# Substitutions in a nanobody against a Beauveria tetratricopeptide repeat protein

The starting design is a nanobody whose three binding loops, CDR1, CDR2 and CDR3, lie against the helices of a tetratricopeptide repeat protein from Beauveria. Every structure here comes from a model, and every effect on binding is a prediction from those structures, not a measurement.

Target sequence: MPYFKMPAYFKKPDYRDWPEEQQLRWCDNQIQLIDAALEAEDYLTALHFCDVALERIGYWPRYSFYIKLLYIYKSRACRCLGRDAEAAVWYKRAKIEYDRENRGE

Starting nanobody: QVQLVESGGGLVQAGGSLRLSCAASGFAFSLFRIAWYRQAPGKEREWVAAISPLGSSIKYADSVKGRFTISRDNAKNTVYLQMNSLKPEDTAVYYCYVEFEGDYWGQGTQVTVSA

Computed backbone of the complex, before any changes:
């Protein structure tokens, strides 16, 4: 009887299998949260939201646009924090992905 | 080869309207925040409005709130500035701006508002 129900920690999040509509809504909501953090000049929170979004979106390879956008947001937040070297790294990542896709890859 | 080309400026009477366009090319337009600035004769260039890549964040300078509307069409690589209830104080050259591997500005479009 104590083992009749599966413990909550056993159930993995099912977001990897979300319908496409739910994936897109979630992405748009994350961008809204990041935009709000940037408007508030809370750049550390903006970076945190970017990292959360990147981890989940990494399971959805169809959303490379959002991944590039999140890299640009990270670059902006880093630059506003005075972390210019780190900002350049994120900007370069976005540019590499953009150039690869526009070369027909 | 980043290009920003403003258009839609002109002479208009106070209380009138104009719609500016900024056509962009040579970069991944939809990934970047776009802004409008303006510069009146003898004054520093000042920020007017900005729009986030997906349009989920839009900001205006206090002097134009309620009168100007920024929008973007990512399919057309174009940003718009609808200017209503124009005042002589709005007379300036209007520039669109993007930070993409540096600061890029258009050549500007003149807006002149007569009393």
């Amino acid at each position: 009887m104590p083992y009749f129900k599966m413990p909550a920690y056993f159930k993995k999040p099912d977001y990897r299998d979300w319908p496409e509509e739910q994936q897109l809504r979630w992405c748009d909501n994350q961008i809204q949260l990041i935009d709000a953090a940037l408007e508030a000049e809370d750049y550390l929170t903006a970076l945190h939201f970017c990292d959360v979004a990147l981890e989940r979106i990494g399971y959805w390879p169809r959303y490379s646009f959002y991944i590039k956008l999140l890299y640009i947001y990270k670059s902006r937040a880093c630059r506003c924090l005075g972390r210019d070297a780190e900002a350049a790294v994120w900007y370069k990542r976005a540019k590499i992905e953009y150039d690869r896709e526009n070369r027909g890859e | 080869q980043v290009q920003l080309v403003e258009s839609g400026g002109g002479l208009v009477q106070a209380g009138g309207s104009l719609r500016l366009s900024c056509a962009a090319s040579g970069f991944a337009f939809s990934l970047f925040r776009i802004a409008w600035y303006r510069q009146a004769p003898g004054k520093e260039r000042e920020w007017v409005a900005a729009i986030s890549p997906l349009g989920s964040s839009i900001k205006y300078a206090d002097s134009v709130k309620g009168r100007f509307t920024i929008s973007r069409d990512n399919a057309k690589n174009t940003v718009y500035l609808q200017m209503n209830s124009l005042k002589p104080e709005d007379t300036a050259v209007y520039y669109c701006y993007v930070e993409f591997e540096g600061d890029y500005w258009g050549q500007g479009t003149q807006v002149t508002v007569s009393a």

Residues are numbered sequentially along each chain, not by an antibody scheme. CDR1 rests on a largely hydrophobic stretch running from target Phe65 to Tyr98. CDR2 reaches the same stretch and hydrogen-bonds to target Asp35, while CDR3 meets target Arg79 and Tyr91.

Each trial alters the binder's parent sequence, meaning the best design so far, and is compared with it.

## Ser52 to Phe, Glu101 to Asp

Do these substitutions make the nanobody bind better? No, predicted binding is far worse. The model cannot place the variant reliably. Phenylalanine cannot make the hydrogen bond from Ser52 in CDR2 to target Asp35, and the shorter aspartate in CDR3 may fall short of target Tyr91. The parent sequence stays.

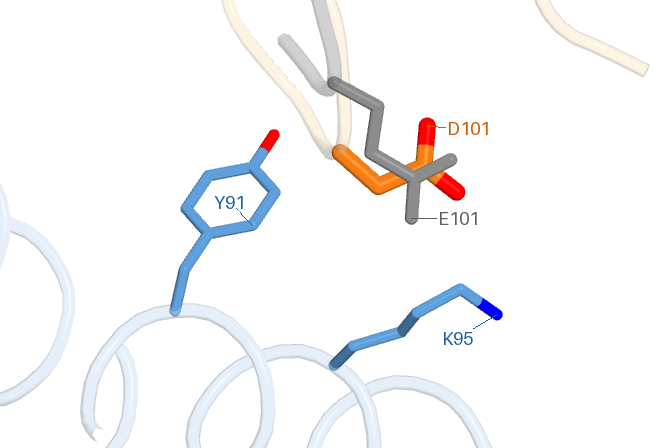
Glu101 to Asp near target Tyr91 and Lys95, with the old side chain gray, the new one orange and target residues blue. Each close-up shows one of several predicted models, with close polar atoms joined by dashes; the text goes by what most predictions agree on, which may be fewer bonds.

## Leu31 to Phe, Ser56 to Gly

Is this pair harmful or helpful? Very harmful, the prediction suggests. No dependable binding arrangement emerges. Leu31 in CDR1 nestles among target Phe65, Lys68 and Leu69, where a rigid ring may fit poorly. Glycine in CDR2 removes the hydroxyl that Ser56 offers target Asp35. Neither is kept.

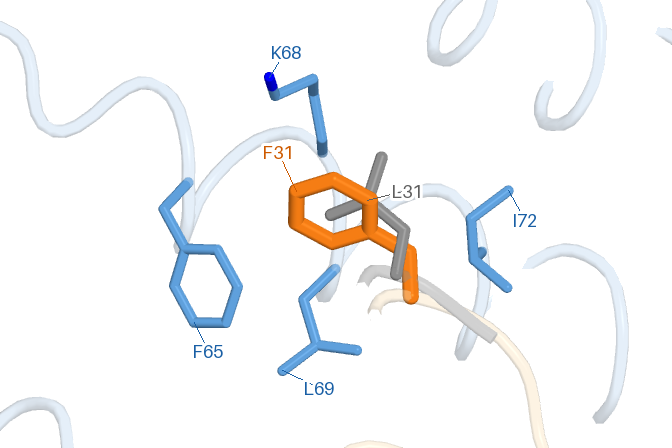
Leu31 to Phe beside target Phe65, Lys68, Leu69 and Ile72.

## Pro53 to Asn, Glu99 to Met

What do these substitutions do to the interaction? They are predicted to loosen it greatly. The variant's position is uncertain. Pro53 in CDR2 lies against target Leu69 and Tyr73, a surface that may suit polar asparagine less. Methionine in CDR3 cannot keep the salt bridge from Glu99 to target Arg79. Both are dropped.

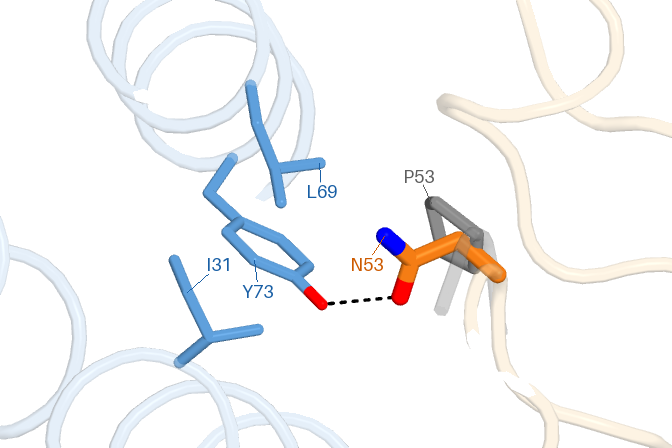
Pro53 to Asn beside target Ile31, Leu69 and Tyr73.

## Leu31 to Ile, Leu54 to Asp

Does this pair improve binding? No, computed binding falls sharply. The model finds no convincing fit. Leu54 in CDR2 sits against target Ile31, Phe65 and Leu69, where burying a charge is probably costly. Isoleucine may also fit the binder's Leu31 site less well. The parent sequence stands.

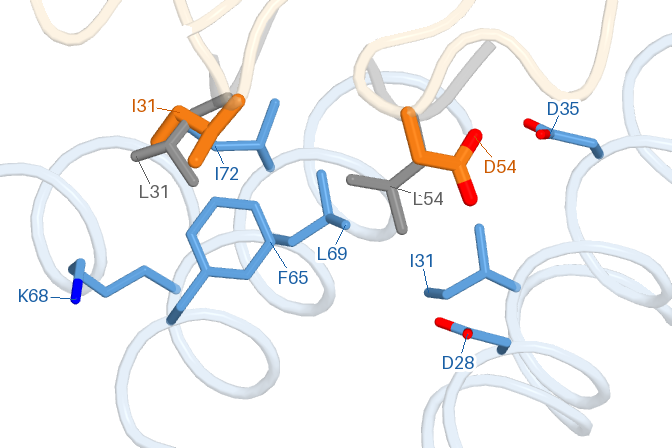
Leu31 to Ile and Leu54 to Asp, overlaid on the earlier design's pose, near target Ile31, Phe65, Leu69 and Ile72.

## Leu54 to Ile, Glu99 to Arg

Are these substitutions harmful or helpful? Helpful, according to the prediction. Ile54 keeps target Ile31 and Phe65 and trades Leu69 for Asp28, so the hydrophobic contact largely survives. Arg99 replaces a salt bridge with a like charge near target Arg79, which would normally be unfavorable. The contacts do not explain the gain. Both substitutions enter the parent sequence.

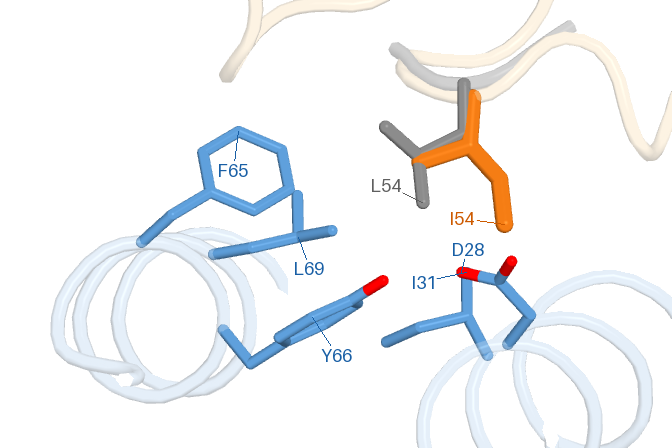
Leu54 to Ile beside target Asp28, Ile31, Phe65, Tyr66 and Leu69.

## Leu31 to Trp, Ser56 to Gln

How does this pair affect the interaction? The modelled interaction loosens greatly. The variant cannot be docked with confidence. Leu31, which now also touches target Ile72, may occupy a site too snug for tryptophan. Glutamine may likewise be too long for the place Ser56 holds beside target Gln32 and Asp35. Neither carries forward.

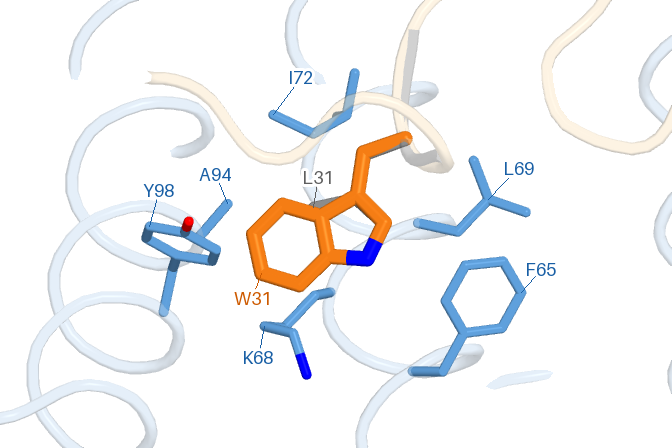
Leu31 to Trp, overlaid on the earlier design's pose, near target Phe65, Lys68, Leu69 and Ile72.

## Lys59 to Ser, Phe100 to Tyr

Do these substitutions strengthen binding? No, binding is expected to be much weaker. The short serine in CDR2 hardly reaches target Glu39, which Lys59 lies against. In CDR3, Tyr100 only grazes target Tyr91, where phenylalanine sits closely, and binder Leu31 loses target Ile72. Thinner contact in all three loops may explain the drop. The parent sequence stays.

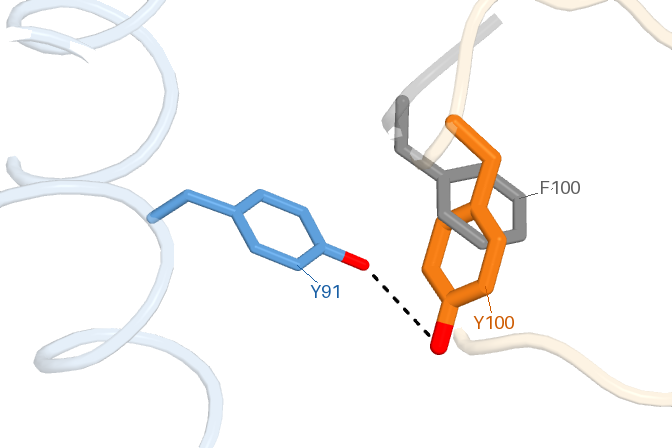
Phe100 to Tyr beside target Tyr91.

## Ala28 to Met, Phe100 to Ile

Does this pair harm or help? It helps, the model suggests. Ala28 in CDR1 touches only target Tyr98, whereas the long, flexible methionine also reaches Tyr91 and Lys95. Ile100 keeps the contact with target Tyr91. Broader hydrophobic coverage is a plausible reason, though neither substitution is tested alone. Both join the parent sequence.

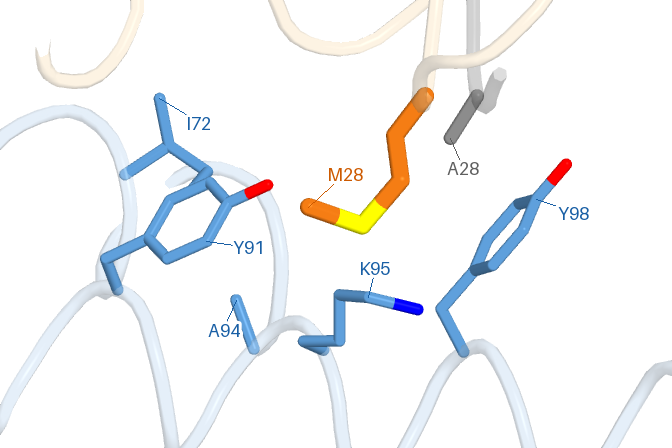
Ala28 to Met near target Ile72, Tyr91, Ala94, Lys95 and Tyr98.

## Ile54 to Leu, Glu101 to Gln

What happens to the interaction with these substitutions? It is predicted to loosen. Leu54 trades target Ile31 for Tyr66. Gln101 still touches target Arg79, but loses Tyr91 and the salt bridge that Glu101 now makes with Arg79. Binder Lys59 gains a salt bridge to target Glu39, while binder Ser52 and Pro53 lose target Asp35 and Tyr73 respectively, suggesting that CDR2 shifts. Both are discarded.

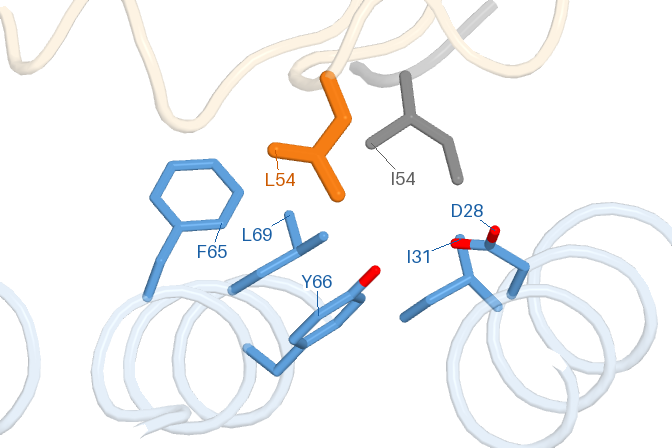
Ile54 to Leu near target Asp28, Ile31, Phe65, Tyr66 and Leu69.

## Met28 to Val, Ile54 to Phe

Does this pair make the nanobody bind better? No, modelled binding is far worse. No trustworthy placement is found. Valine probably lacks methionine's reach across target Tyr91, Lys95 and Tyr98, and phenylalanine may crowd target Ile31 and Phe65. The parent sequence stands.

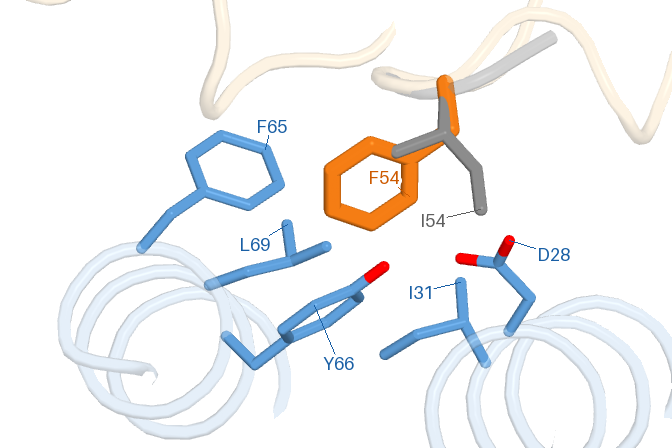
Ile54 to Phe, overlaid on the earlier design's pose, near target Ile31, Phe65, Tyr66 and Leu69.

## Leu31 to Gly, Phe32 to His

Are these CDR1 substitutions harmful or helpful? Very harmful, by the prediction. Gly31 loses target Phe65 and Lys68 and only brushes Leu69 and Ile72. His32 keeps phenylalanine's contacts with target Ile72 and Tyr91, but is more polar. Binder Met28 leaves target Tyr91 and Lys95 and meets Lys68. Emptying the leucine's site probably unseats the loop. Neither is kept.

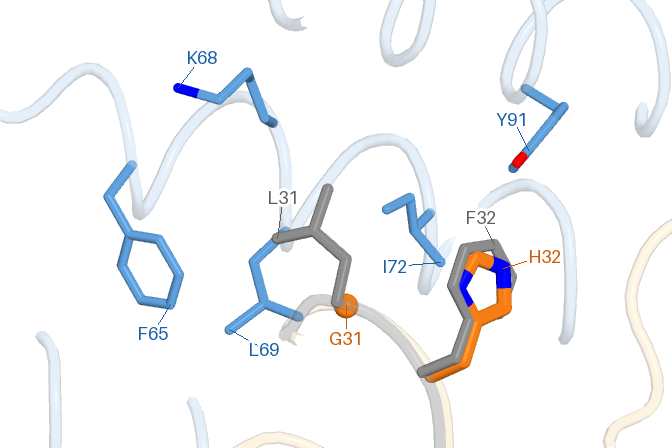
Leu31 to Gly and Phe32 to His beside target Phe65, Lys68, Leu69, Ile72 and Tyr91.

## Ser57 to Ala, Glu101 to Gln

What does this pair do to the interaction? It is predicted to tighten it. Ala57 in CDR2 touches target Asp35 as serine does, so that hydroxyl seems dispensable. Gln101 gives up the salt bridge to target Arg79 but stays against Tyr91, and binder Arg99 now rests against Arg79. These contacts do not clearly explain the gain. Gln101 also appears in the poorer variant with Leu54, so its company seems to matter. Both substitutions enter the parent sequence.

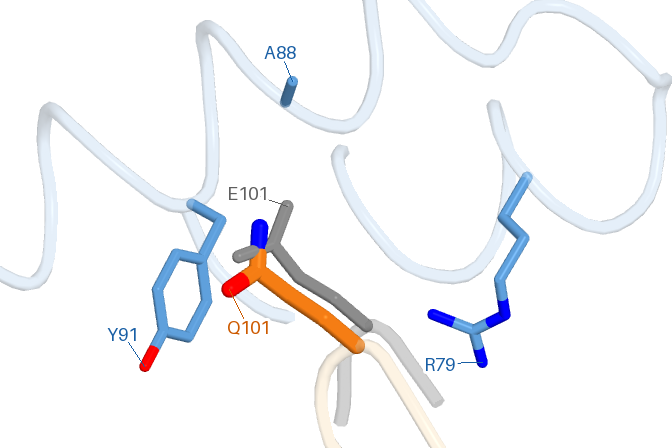
Glu101 to Gln near target Arg79, Ala88 and Tyr91.

## Ser30 to Phe, Phe32 to Tyr

Do these substitutions improve binding? No, predicted binding is worse. Phe30 in CDR1 settles against target Phe65, which serine only skims, and binder Met28 gains target Ala94. However, Tyr32 keeps target Ile72 and loses Tyr91, a loss that may outweigh the added contacts. The parent sequence stays.

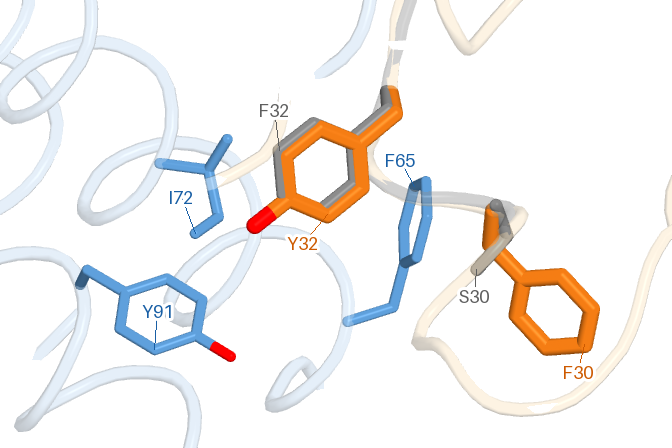
Phe32 to Tyr and Ser30 to Phe beside target Phe65, Ile72 and Tyr91.

## Phe32 to Ile, Ser56 to Leu

Is this pair harmful or helpful? Strongly harmful, the model indicates. Binder Ile32 scarcely meets target Ile72 and misses Tyr91, both of which phenylalanine reaches. Leu56 touches target Asp28 and Gln32 but cannot hydrogen-bond to Asp35, and binder Ser52 loses its bond there too. New CDR1 contacts with target Ala94 and Tyr98 apparently cannot compensate. Both are dropped.

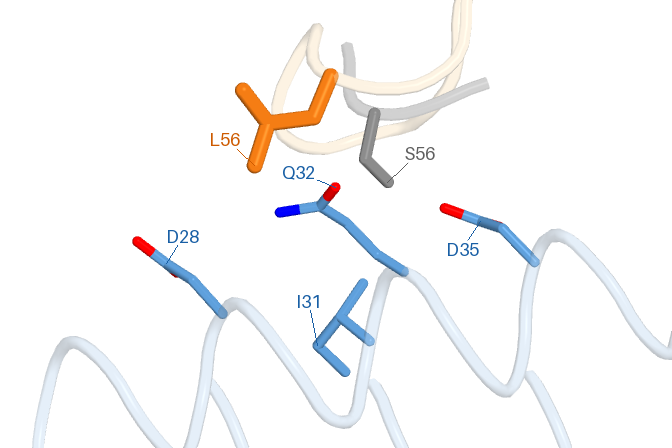
Ser56 to Leu near target Asp28, Ile31, Gln32 and Asp35.

## Arg33 to His, Ser56 to Gln

How do these substitutions change the interaction? They are expected to loosen it greatly. In CDR1, His33 touches target Tyr73 and avoids arginine's like charge near target Arg76, but forfeits the salt bridge Arg33 now makes with target Glu39. Gln56 hydrogen-bonds to target Asp35 and Tyr73. Meanwhile, binder Phe32, Ser52 and Pro53 lose target Tyr91, Asp35 and Tyr73 respectively, so the new bonds may come at the expense of the surrounding fit. Neither carries forward.

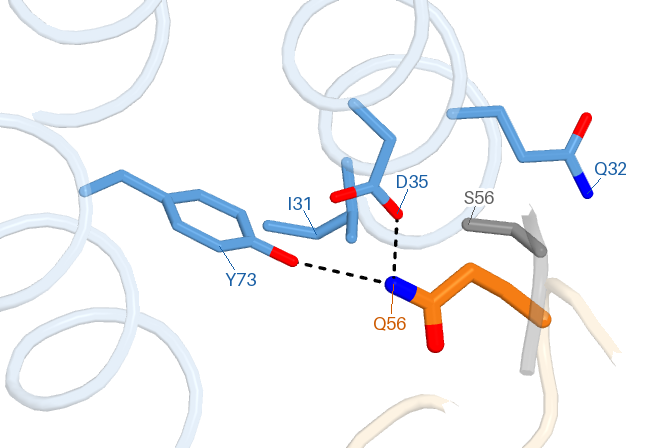
Ser56 to Gln near target Ile31, Gln32, Asp35 and Tyr73.

## Ile54 to Leu, Arg99 to Glu

Does restoring these starting residues improve binding? No, computed binding is worse. Leu54 adds target Leu69 to Ile31 and Phe65, and Glu99 regains the salt bridge with target Arg79. Both look favorable, so the contacts leave the result unexplained. It does agree with the earlier gain from the opposite exchange. Ile54 and Arg99 stay.

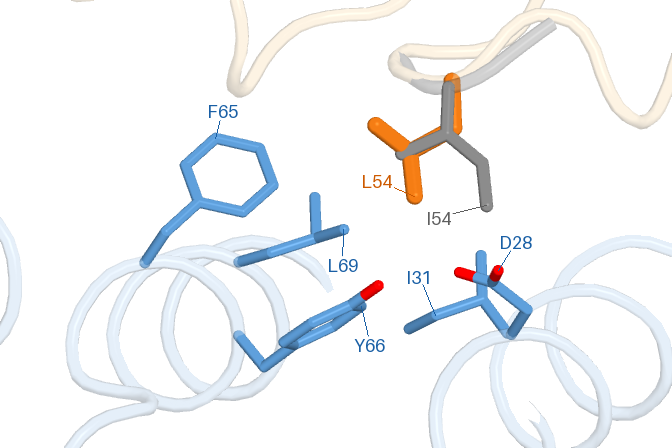
Ile54 to Leu among target Asp28, Ile31, Phe65, Tyr66 and Leu69.

## Met28 to Asp, Ile100 to Leu

Do these substitutions harm or help? They are predicted to do great harm. The model cannot settle on a bound position. A short, charged aspartate probably replaces methionine poorly against target Tyr91, Lys95 and Tyr98. Leucine seems the milder change beside target Tyr91, though its share is unknown. The parent sequence stands.

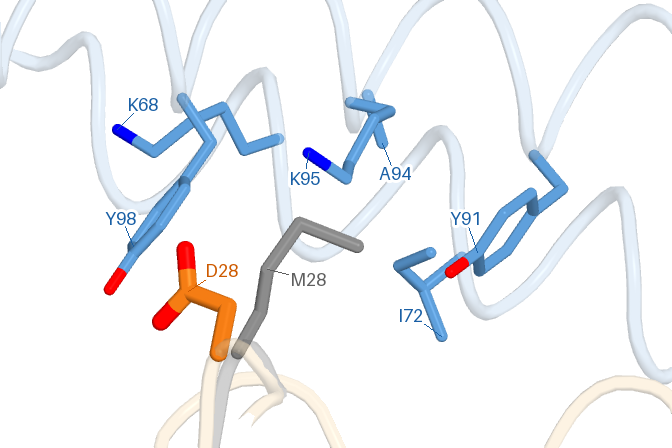
Met28 to Asp, overlaid on the earlier design's pose, near target Tyr91, Ala94, Lys95 and Tyr98.

## Ser30 to Gly, Ile100 to Phe

What does this pair do to the interaction? The modelled interaction loosens. Gly30, like serine, makes only glancing contact with target Phe65. Phe100 keeps target Tyr91 and adds a backbone hydrogen bond to target Arg79. The contacts do not account for the decline, although glycine may make CDR1 more flexible. Neither is kept.

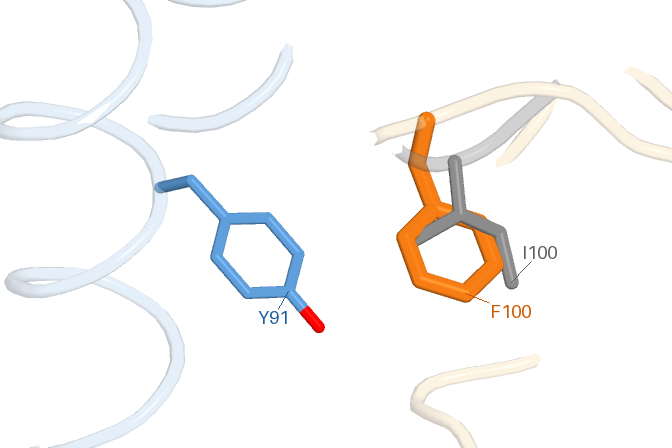
Ile100 to Phe beside target Tyr91.

## The resulting design

The best design carries Ala28 to Met, Leu54 to Ile, Ser57 to Ala, Glu99 to Arg, Phe100 to Ile and Glu101 to Gln. It is predicted to bind far better than the start, and its interface is modelled with confidence.

Final nanobody: QVQLVESGGGLVQAGGSLRLSCAASGFMFSLFRIAWYRQAPGKEREWVAAISPIGSAIKYADSVKGRFTISRDNAKNTVYLQMNSLKPEDTAVYYCYVRIQGDYWGQGTQVTVSA

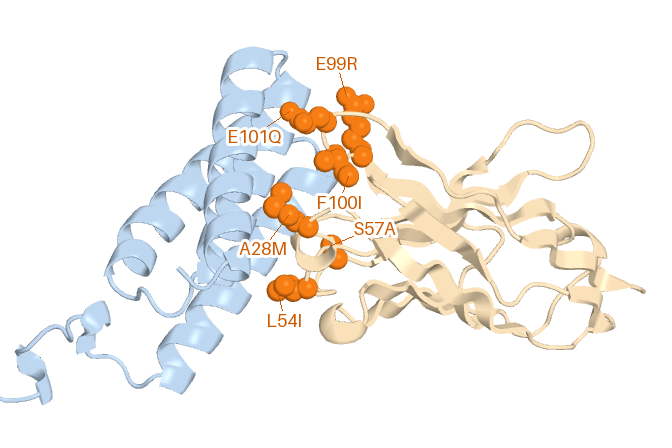
The whole final complex, with the target pale blue, the binder pale orange and side chains that differ from the start as orange spheres.

## What this target wants from a binder

Every trial changes two positions, so preferences at single positions are inferences. The predictions favor well-fitted hydrophobic side chains across the target's helices. In CDR1, that means long Met28 against target Tyr91, Lys95 and Tyr98, Leu31 among target Phe65, Lys68, Leu69 and Ile72, and aromatic Phe32 spanning target Ile72 and Tyr91. In CDR2, Pro53 covers target Leu69 and Tyr73, and Ile54 covers target Ile31 and Phe65.

At the target's acidic patch, the predictions favor small hydrogen-bond donors, binder Ser52 and Ser56, for Asp35, with room for Ala57 alongside. Binder Arg33 and Lys59 supply positive charges for target Glu39. In CDR3, they favor Ile100 and Gln101 against target Tyr91, and Arg99 in combination with Ile54. A salt bridge to target Arg79 appears unnecessary.

The predictions argue against resizing binder Leu31, replacing Phe32, shortening Met28, putting a negative charge or a ring at position 54, and giving up the serines that bond to target Asp35. An added contact is no sure gain, especially when neighboring residues lose theirs.